The site addressed on this fungal (Dikarya) superoxide dismutase posed a problem of mixed chemistry. Aromatic and aliphatic side chains lay among histidines, lysines and a glutamate, so a binder had to cover nonpolar surface without leaving polar groups stranded. Every structure here was computed, and every statement about binding was predicted from those models rather than measured.

Target sequence: MSSGENRTKIELPKLDWAYDALEPHISGKINEIHHKKHHQTYVNGYNAAIESLFAAEAKGDVKAAIAIQQNIKFHGGGHTNHVLFWKTLAPPSQGGGKIPSPDSPLGKQIKEQYGSVENLISITNAKLAGIQGSGWAFLAKNTQNGNTLDVVTTFNQDTLLDPLVPLLAIDAWEHAYYLQYQNVKADYFKAIWNVINWAEAERRFQEA

Starting minibinder sequence: MSFPEDAETFEEQILAVLWDITGPENMLRQGLISADEFIEELNDLIEEVEENVDDPDDRDELVSIIEERLAKFERRRRQ

In silico complex, binder last:
């Protein structure tokens, strides 16, 4: 940062679909609150934490700078994960739920490692069910071992770091499903695959 | 999204309560607070709901969410 005033603030992204476009699988009410309130909290918290970090560093206050890192990790991870979450979803009218062609690069990789998209979904749902507390499950590409796929979970708002490139992100926090599914999170995990944007996963898989 | 400051509708209040439960739960799981401290945090949240939610049906539902989490925690301790 060349000056204290020259940092880019992160912003709440616009969605590519109306809040009710994922009905009945994810309610419009959930999407609206999740986007306008929860994701906005991560945006605001990250921007505030970066501002505080700059102020602490300008004073040479190393202890304050260290303390601020927890807020950066939480809010920055929350923002990063939710940016991908919205891209992970699409209404059926925009291709949501349509699995990759078996001849596509991603389709071939899934078949080789998992046998079928159905089996990959089953494995992912087992990992989602195994998350204790709040967290995420990702389909990820490992760029250090021949672009193989992994299903990876994180705790809280932790995000994936290199060499794991996230392709899809499924939010397992209660705020993602509680208003519609209450304590039956397995129904949410079953329903969400009807609106997964596999085309985005394919695009991300093929990126250099 | 914190209860009550960030929640205007009942649905937002539900999600804000869940948000405020999540923090103490994560800290307890990480060993950063004791069982007694966790219980106190959730009881404080019940008090905030009782002080800030006028509609008795809404208030009772929000309190029941918190009480269910306390009851779940107490069942696990007794095992």
């Amino acid at each position: 940062m060349s000056s204290g005033e020259n940092r880019t603030k992160i912003e709440l992204p616009k969605l590519d679909w109306a809040y009710d476009a994922l009905e009945p699988h994810i309610s419009g009410k959930i999407n609206e609150i999740h986007h306008k309130k929860h994701h906005q909290t991560y945006v605001n918290g990250y921007n505030a934490a970066i501002e505080s970090l700059f102020a602490a560093e300008a004073k040479g206050d190393v202890k304050a700078a260290i303390a601020i890192q927890q807020n950066i990790k939480f809010h920055g991870g929350g923002h990063t994960n939710h940016v991908l979450f919205w891209k992970t979803l699409a209404p059926p009218s925009q291709g949501g739920g349509k699995i990759p062609s078996p001849d596509s690069p991603l389709g071939k990789q899934i078949k080789e490692q998992y046998g079928s998209v159905e089996n990959l979904i089953s494995i992912t749902n087992a990992k989602l069910a195994g998350i204790q507390g709040s967290g995420w499950a990702f389909l990820a590409k490992n760029t250090q071992n021949g672009n193989t796929l992994d299903v990876v979970t994180t705790f809280n708002q932790d995000t994936l770091l290199d060499p794991l490139v996230p392709l899809l992100a499924i939010d397992a926090w209660e705020h993602a499903y509680y208003l519609q599914y209450q304590n039956v999170k397995a129904d949410y995990f079953k329903a969400i695959w009807n609106v997964i944007n596999w085309a985005e996963a394919e695009r991300r898989f093929q990126e250099a | 999204m914190s209860f009550p400051e960030d929640a205007e509708t009942f649905e937002e209040q539900i999600l804000a309560v869940l948000w405020d439960i999540t923090g103490p739960e994560n800290m307890l799981r990480q060993g950063l607070i004791s069982a007694d401290e966790f219980i106190e945090e959730l009881n404080d949240l019940i008090e905030e709901v009782e002080e800030n939610v006028d509609d008795p049906d809404d208030r009772d539902e929000l309190v029941s969410i918190i009480e269910e989490r306390l009851a779940k925690f107490e069942r696990r301790r007794r095992q």

The 79-residue binder met the site mainly through its first helix, assisted by its N-terminal loop and third helix. Each variant was made from, and compared with, the best design so far, termed the baseline.

## Arginine 29

Binder arginine 29, which lay against target Phe155 from the first helix, was mutated to leucine. The variant showed improved predicted binding and became the baseline. Leucine kept the contact, and probably suited the aromatic ring because it offered hydrocarbon surface without a charge to accommodate.

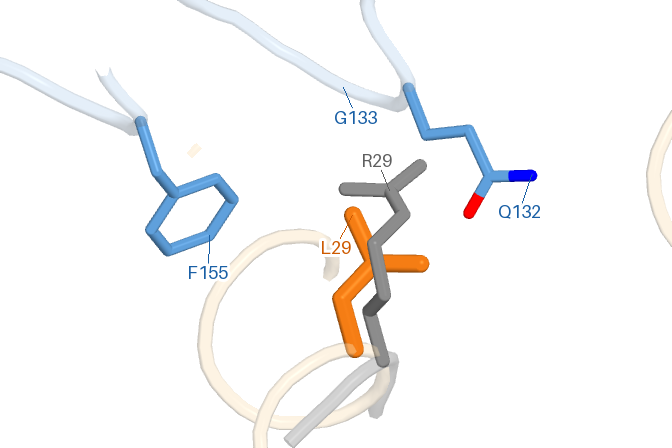
Arginine 29 (gray, old side chain) to leucine (orange, new side chain), with target Gln132, Gly133 and Phe155 (blue). The close-ups each come from a single predicted structure, whose polar contacts are dashed; the text follows the consensus of the predictions, so the two can differ.

## Arginine 69

In the binder's third helix, arginine 69 formed a salt bridge with target Glu174 and was mutated to asparagine. Predicted affinity fell sharply, and the baseline stood. Asn69 made no persistent target contact, presumably being too short to reach the carboxylate and lacking a complementary charge.

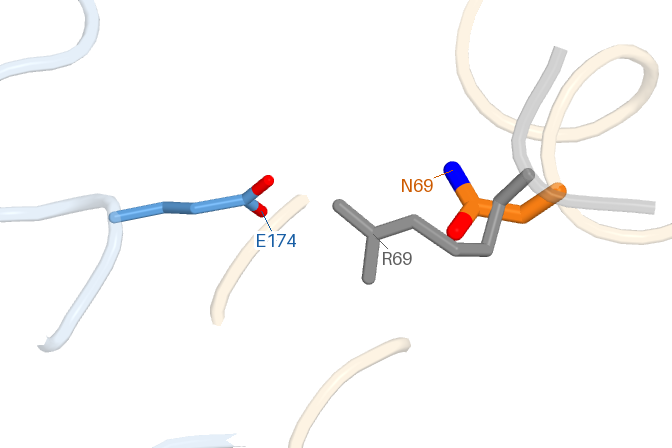
Arginine 69 to asparagine, with target Glu174.

## Glutamate 12

Glutamate 12, in the binder's first helix, rested on target Ile33 and paired with Lys37. Introducing arginine there brought a steep decline in predicted binding, and the mutation was discarded. The complex could not be modelled reliably, although repulsion between the new positive charge and Lys37 was a plausible cause.

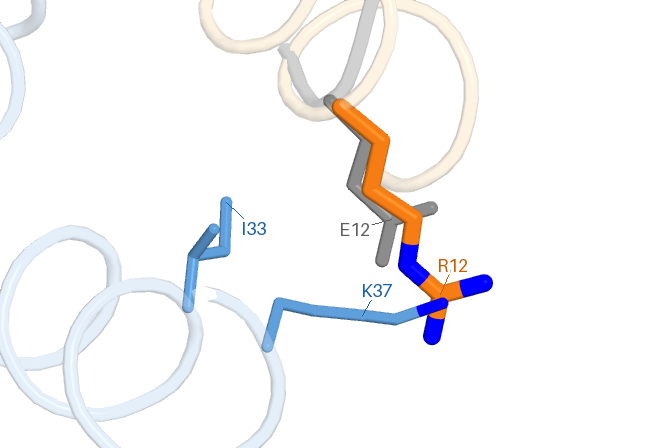
Glutamate 12 to arginine, overlaid on the baseline pose, with target Ile33 and Lys37.

## Threonine 22

Binder threonine 22, which touched target Trp173 from the first helix, was mutated to serine. In the model, this counted as a gain for binding, and it was carried forward. Serine preserved the contact, leaving the gain unexplained, though removing a methyl group may have eased the fit beside the indole.

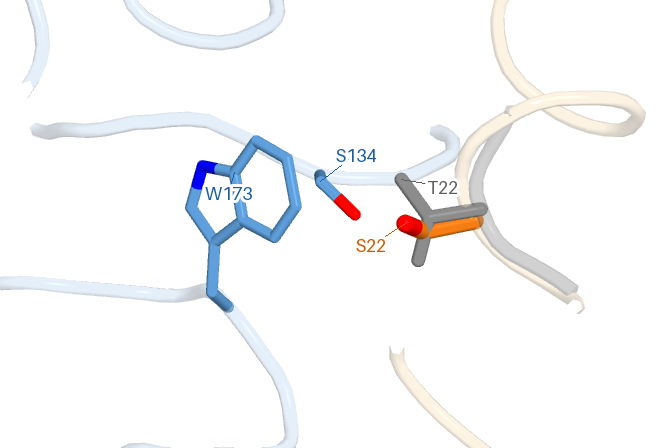
Threonine 22 to serine, with target Ser134 and Trp173.

## Positions 15, 19 and 23

The first helix received three mutations: leucine 15 to methionine, tryptophan 19 to glutamate and glycine 23 to leucine. Leu15 had contacted target Ile33, His38, His175 and Leu179, and Trp19 had covered His38, Thr41, Tyr42 and Phe74, while Gly23 had no regular partner. The variant showed stronger predicted binding and replaced the baseline.

Met15 kept leucine's partners, Glu19 lay against target His38 and Trp173 and hydrogen-bonded to His175, and Leu23 reached Phe74 and Trp173. Binder Glu11 also gained target Lys29, and binder Asn26 gained contact with Ser134, including a hydrogen bond to its backbone. The binder's Glu12 lost its salt bridge to Lys37, and its Leu18 left Glu174. A polar group among the histidines, with nonpolar cover supplied one turn along, may have matched the site better, but no mutation could be credited individually.

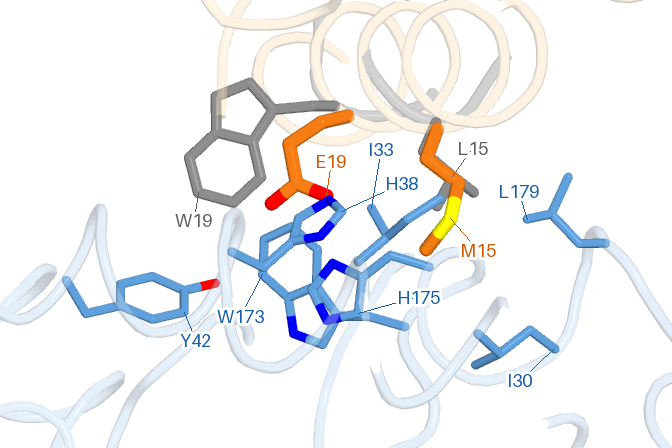
Leucine 15 to methionine and tryptophan 19 to glutamate, with target Ile30, Ile33, His38, Tyr42, Trp173, His175 and Leu179.

## Positions 11, 19 and 29

Binder glutamate 11, beside target Lys29 and Leu179, was mutated to leucine; glutamate 19, bonded to target His175, to lysine; and leucine 29, by now touching target Gln132 and Phe155, to glutamate. Predicted affinity dropped heavily, and none was kept. No dependable pose emerged, and the effects of the three charge changes could not be separated.

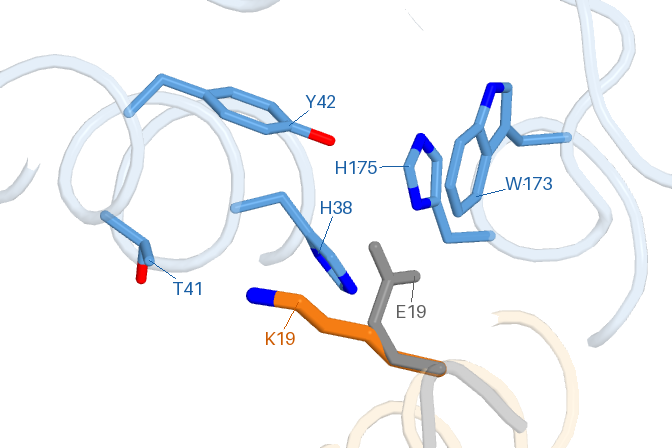
Glutamate 19 to lysine, overlaid on the baseline pose, with target His38, Thr41, Tyr42, Trp173 and His175.

## Positions 1, 12 and 26

This variant combined methionine 1 to asparagine, glutamate 12 to valine and asparagine 26 to tyrosine. In the binder's N-terminal loop, Met1 had touched target Ile33, Lys37 and His38, its backbone bonding to Thr41. Glu12 had touched target Ile33, while Asn26 had adjoined Phe155 and hydrogen-bonded to Asn156 and the Ser134 backbone. Introducing the set caused a large decline in predicted binding, and it was rejected.

Asn1 disengaged, Val12 stayed on Ile33, and Tyr26 merely touched Asn156. Binder Leu18 regained target Glu174, but binder Asp6 lost its backbone hydrogen bond to Lys37, and Leu23 left both aromatic partners. The interface appeared to have loosened at both ends.

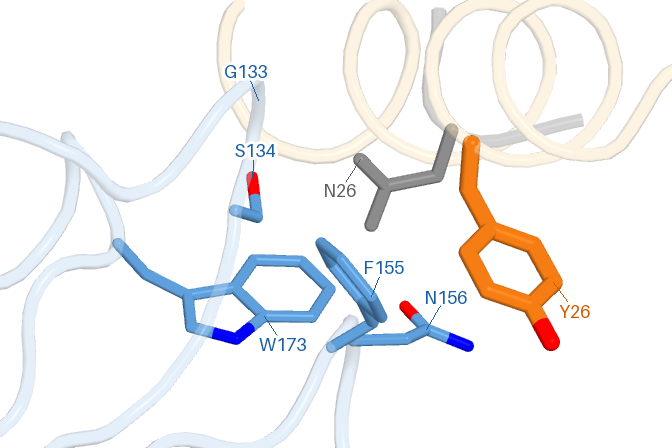
Asparagine 26 to tyrosine, with target Gly133, Ser134, Phe155, Asn156 and Trp173.

## Leucine 23 to tyrosine

Binder leucine 23, in contact with target Phe74 and Trp173, was mutated to tyrosine. The model judged this essentially neutral for binding, so leucine remained. Tyrosine touched only Phe74, suggesting that contact with Trp173 from this position was not indispensable.

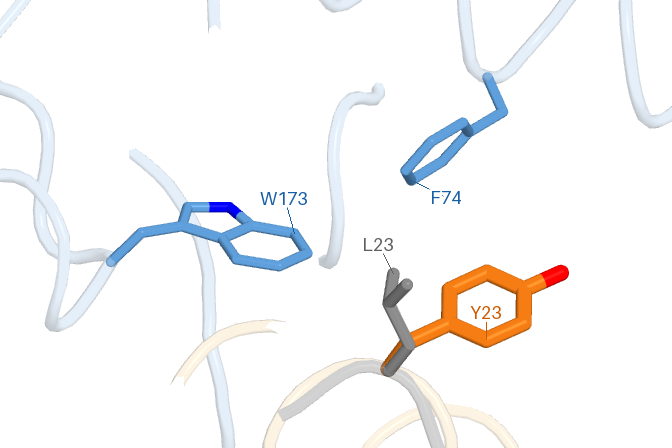
Leucine 23 to tyrosine, with target Phe74 and Trp173.

## Positions 12, 19 and 69

Binder glutamate 12, on target Ile33, was mutated to methionine; glutamate 19, bonded to target His175, to valine; and arginine 69, paired with target Glu174, to lysine. The variant showed greatly reduced predicted binding and was set aside. Its placement was too uncertain to assign contacts. Removing both carboxylates may have contributed, and whether lysine could replace arginine remained unresolved.

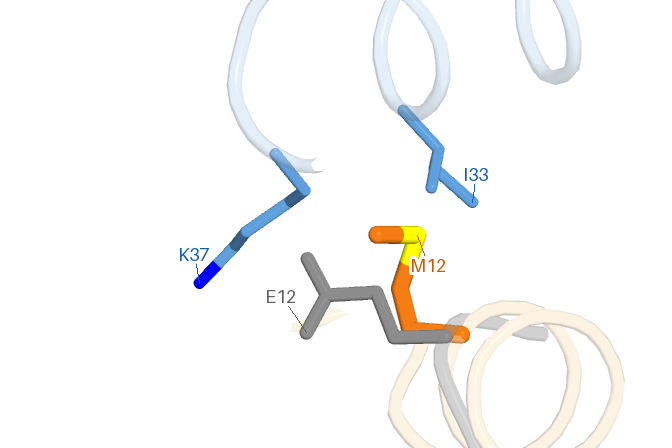
Glutamate 12 to methionine, overlaid on the baseline pose, with target Ile33 and Lys37.

## Glutamate 12 to glutamine

Binder glutamate 12, whose remaining partner was target Ile33, was mutated to glutamine. Predicted affinity fell substantially, and glutamate was retained. Gln12 still touched Ile33, while binder Met1 lost that residue and binder Glu19 gained a hydrogen bond to target Tyr42. These small shifts hardly explained the loss. Because glutamine preserved the shape but removed the charge, attraction toward target Lys37 may have mattered even without a persistent salt bridge.

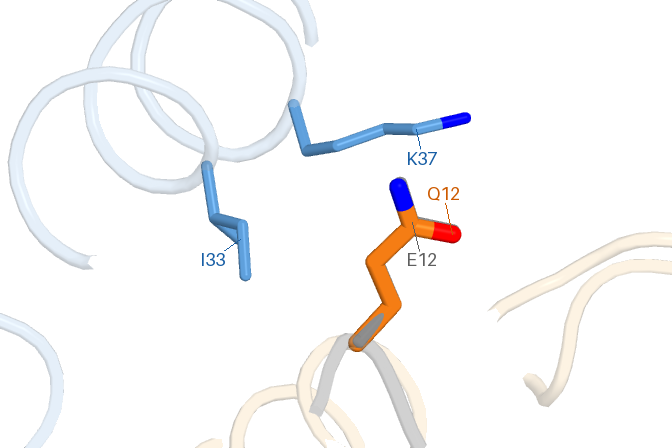
Glutamate 12 to glutamine, with target Ile33 and Lys37.

## Positions 1, 12 and 19

Binder methionine 1, on target Ile33, Lys37 and His38, was mutated to tyrosine; glutamate 12, on target Ile33, to arginine; and glutamate 19, bonded to target His175, to lysine. Introducing all three produced a severe decline in predicted binding, leaving the baseline in place. No credible pose was obtained. Arg12 had already been damaging alone in an earlier baseline, so little could be inferred about Tyr1.

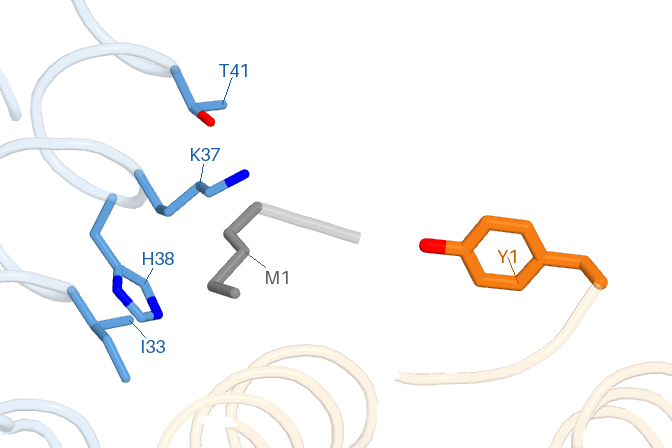
Methionine 1 to tyrosine, overlaid on the baseline pose, with target Ile33, Lys37, His38 and Thr41.

## Leucine 23 to methionine

Binder leucine 23, against target Phe74 and Trp173, was mutated to methionine. By the model's account, this made little difference to binding, and it was not adopted. Methionine kept both contacts, as might be expected of a flexible nonpolar chain of similar volume.

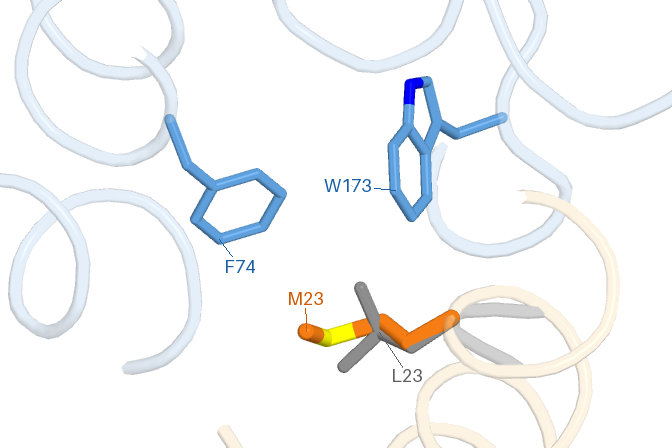
Leucine 23 to methionine, with target Phe74 and Trp173.

## Positions 15, 22 and 29

The binder mutations were methionine 15 to valine, serine 22 to glutamine and leucine 29 to asparagine. Met15 had spanned target Ile33, His38, His175 and Leu179, Ser22 had touched Trp173, and Leu29 had covered Gln132 and Phe155. The variant showed much weaker predicted binding and was dropped.

Val15 reached only His175, and Asn29 just grazed Gln132, Gly133 and Phe155. Gln22 kept Trp173, added Glu174 and hydrogen-bonded to Ser134. The binder's Glu12 and Leu18 recovered Lys37 and Glu174, respectively, while its Glu11 lost Lys29 and its Glu19 lost His38. Diminished nonpolar cover plausibly outweighed the added polar interactions, though no mutation was isolated.

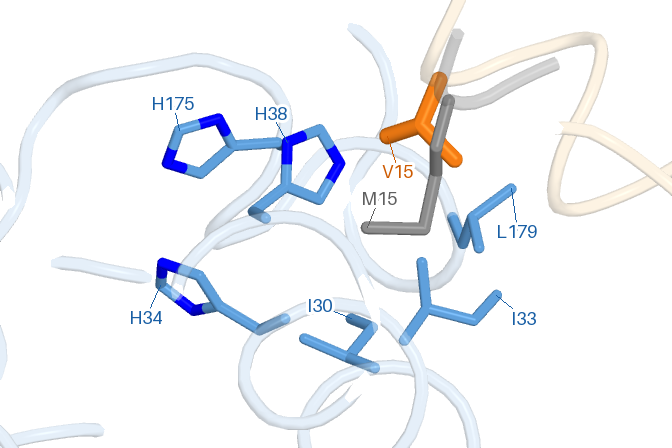
Methionine 15 to valine, with target Ile30, Ile33, His34, His38, His175 and Leu179.

## Glutamate 19 to lysine

Binder glutamate 19, which touched target His38 and Trp173 and hydrogen-bonded to His175, was mutated to lysine alone. Predicted affinity went down markedly, and the baseline held. Lysine retained only His38. Binder Met15 gained target His34 and binder Ser22 bonded to target Ser134, while Met1 left Ile33. A cation unable to accept a hydrogen bond probably suited the histidines poorly, which may also have affected both combinations containing Lys19.

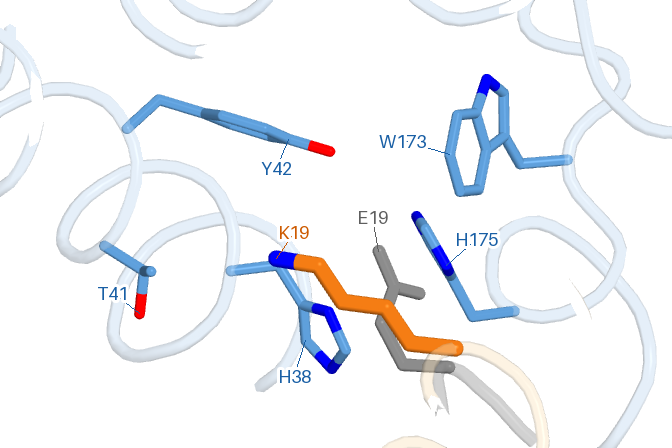
Glutamate 19 to lysine, with target His38, Thr41, Tyr42, Trp173 and His175.

## Positions 11, 29 and 65

Binder glutamate 11, beside target Lys29 and Leu179, was mutated to lysine; leucine 29, on target Gln132 and Phe155, to threonine; and isoleucine 65, which brushed target Tyr178 from the third helix, to tyrosine. Introducing these gave a major decline in predicted binding, and none was carried forward. Without a trustworthy pose, repulsion between binder Lys11 and target Lys29 remained only one possible explanation.

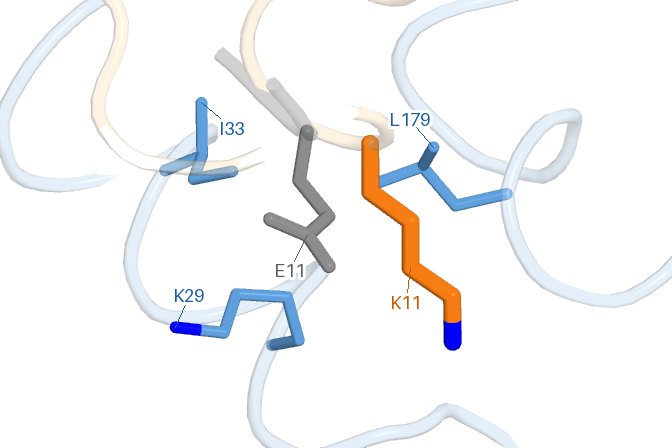
Glutamate 11 to lysine, overlaid on the baseline pose, with target Lys29, Ile33 and Leu179.

## Leucine 23 to phenylalanine

Binder leucine 23, adjoining target Phe74 and Trp173, was mutated to phenylalanine. In the model, this amounted to a loss for binding, and leucine stayed. Phe23 touched only Phe74, and binder Glu12 regained its salt bridge with target Lys37. Tyrosine had also lost Trp173 without evident cost, so the contacts did not explain the difference.

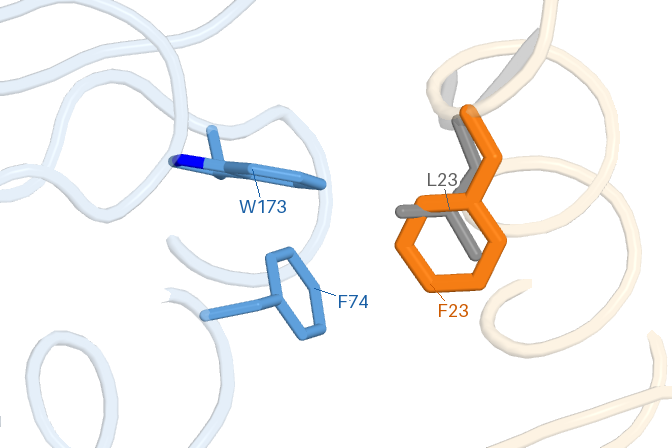
Leucine 23 to phenylalanine, with target Phe74 and Trp173.

## Glutamate 19 to tyrosine

Binder glutamate 19, the hydrogen-bond partner of target His175, was mutated to tyrosine. The variant showed reduced predicted binding and was not retained. Tyr19 contacted target His38, Tyr42, Trp173 and His175, and binder Ser22 bonded to target Ser134, but the hydrogen bond to His175 disappeared. The ring's broader contact may have partly compensated, since the penalty was smaller than with lysine.

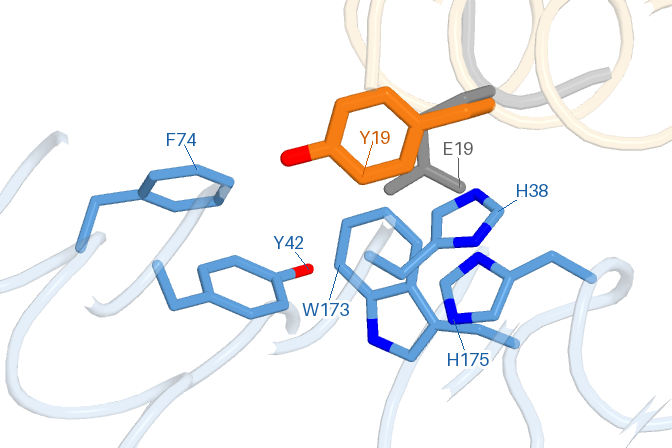
Glutamate 19 to tyrosine, with target His38, Tyr42, Phe74, Trp173 and His175.

## Positions 12, 18 and 69

Binder glutamate 12, on target Ile33, was mutated to alanine; leucine 18, on target Tyr178, to tyrosine; and arginine 69, paired with target Glu174, to glutamine. Predicted affinity fell steeply, and the baseline was kept. The binder could not be placed with any certainty. The result agreed with earlier losses on neutralizing position 12 or 69, and left the effect of Tyr18 unknown.

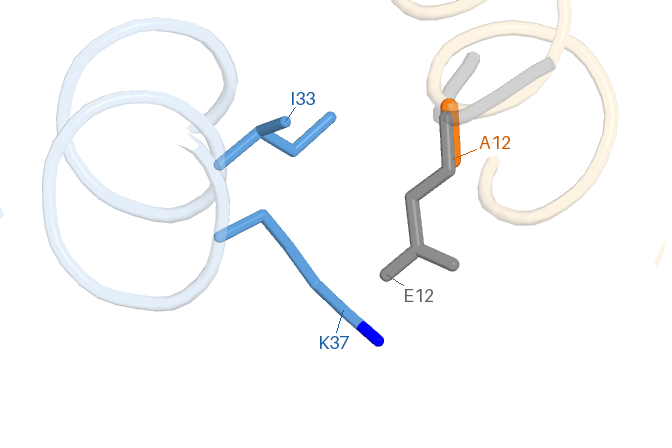
Glutamate 12 to alanine, overlaid on the baseline pose, with target Ile33 and Lys37.

## The resulting design

The best design carried Met15, Glu19, Ser22, Leu23 and Leu29. Its predicted binding was far better than that of the starting design, and its interface was modelled with confidence.

Final sequence: MSFPEDAETFEEQIMAVLEDISLPENMLLQGLISADEFIEELNDLIEEVEENVDDPDDRDELVSIIEERLAKFERRRRQ

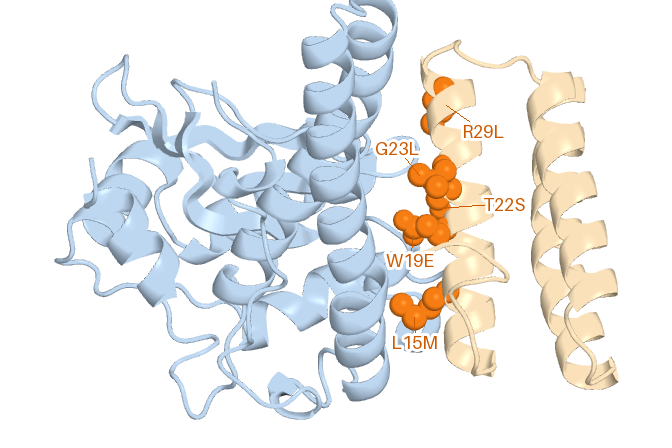
The final complex, with the target pale blue, the binder pale orange and side chains differing from the start as orange spheres.

The predictions favored a binder with well-placed charges: glutamate at 12 near target Lys37, glutamate at 19 bonding to His175, and arginine at 69 opposite Glu174. Around these, they favored leucine at binder position 29 against target Phe155, a small serine at 22 beside Trp173, and leucine or methionine at 23 against Phe74 and Trp173, where tyrosine was also tolerated. The binder's Met1 and Met15 covered the target's Ile33 and His38, its Ile14 and Leu18 met Tyr178, its Glu11 adjoined Lys29, and its Asn26 bonded to the Ser134 and Asn156 loops, although none of these was tested singly.

The predictions argued most clearly against removing or reversing the charge at binder positions 12 and 19, or replacing Arg69 with a short neutral side chain. They also disfavored phenylalanine at 23 and, on the weaker evidence of combined mutations, shortening Met15 or making position 29 polar.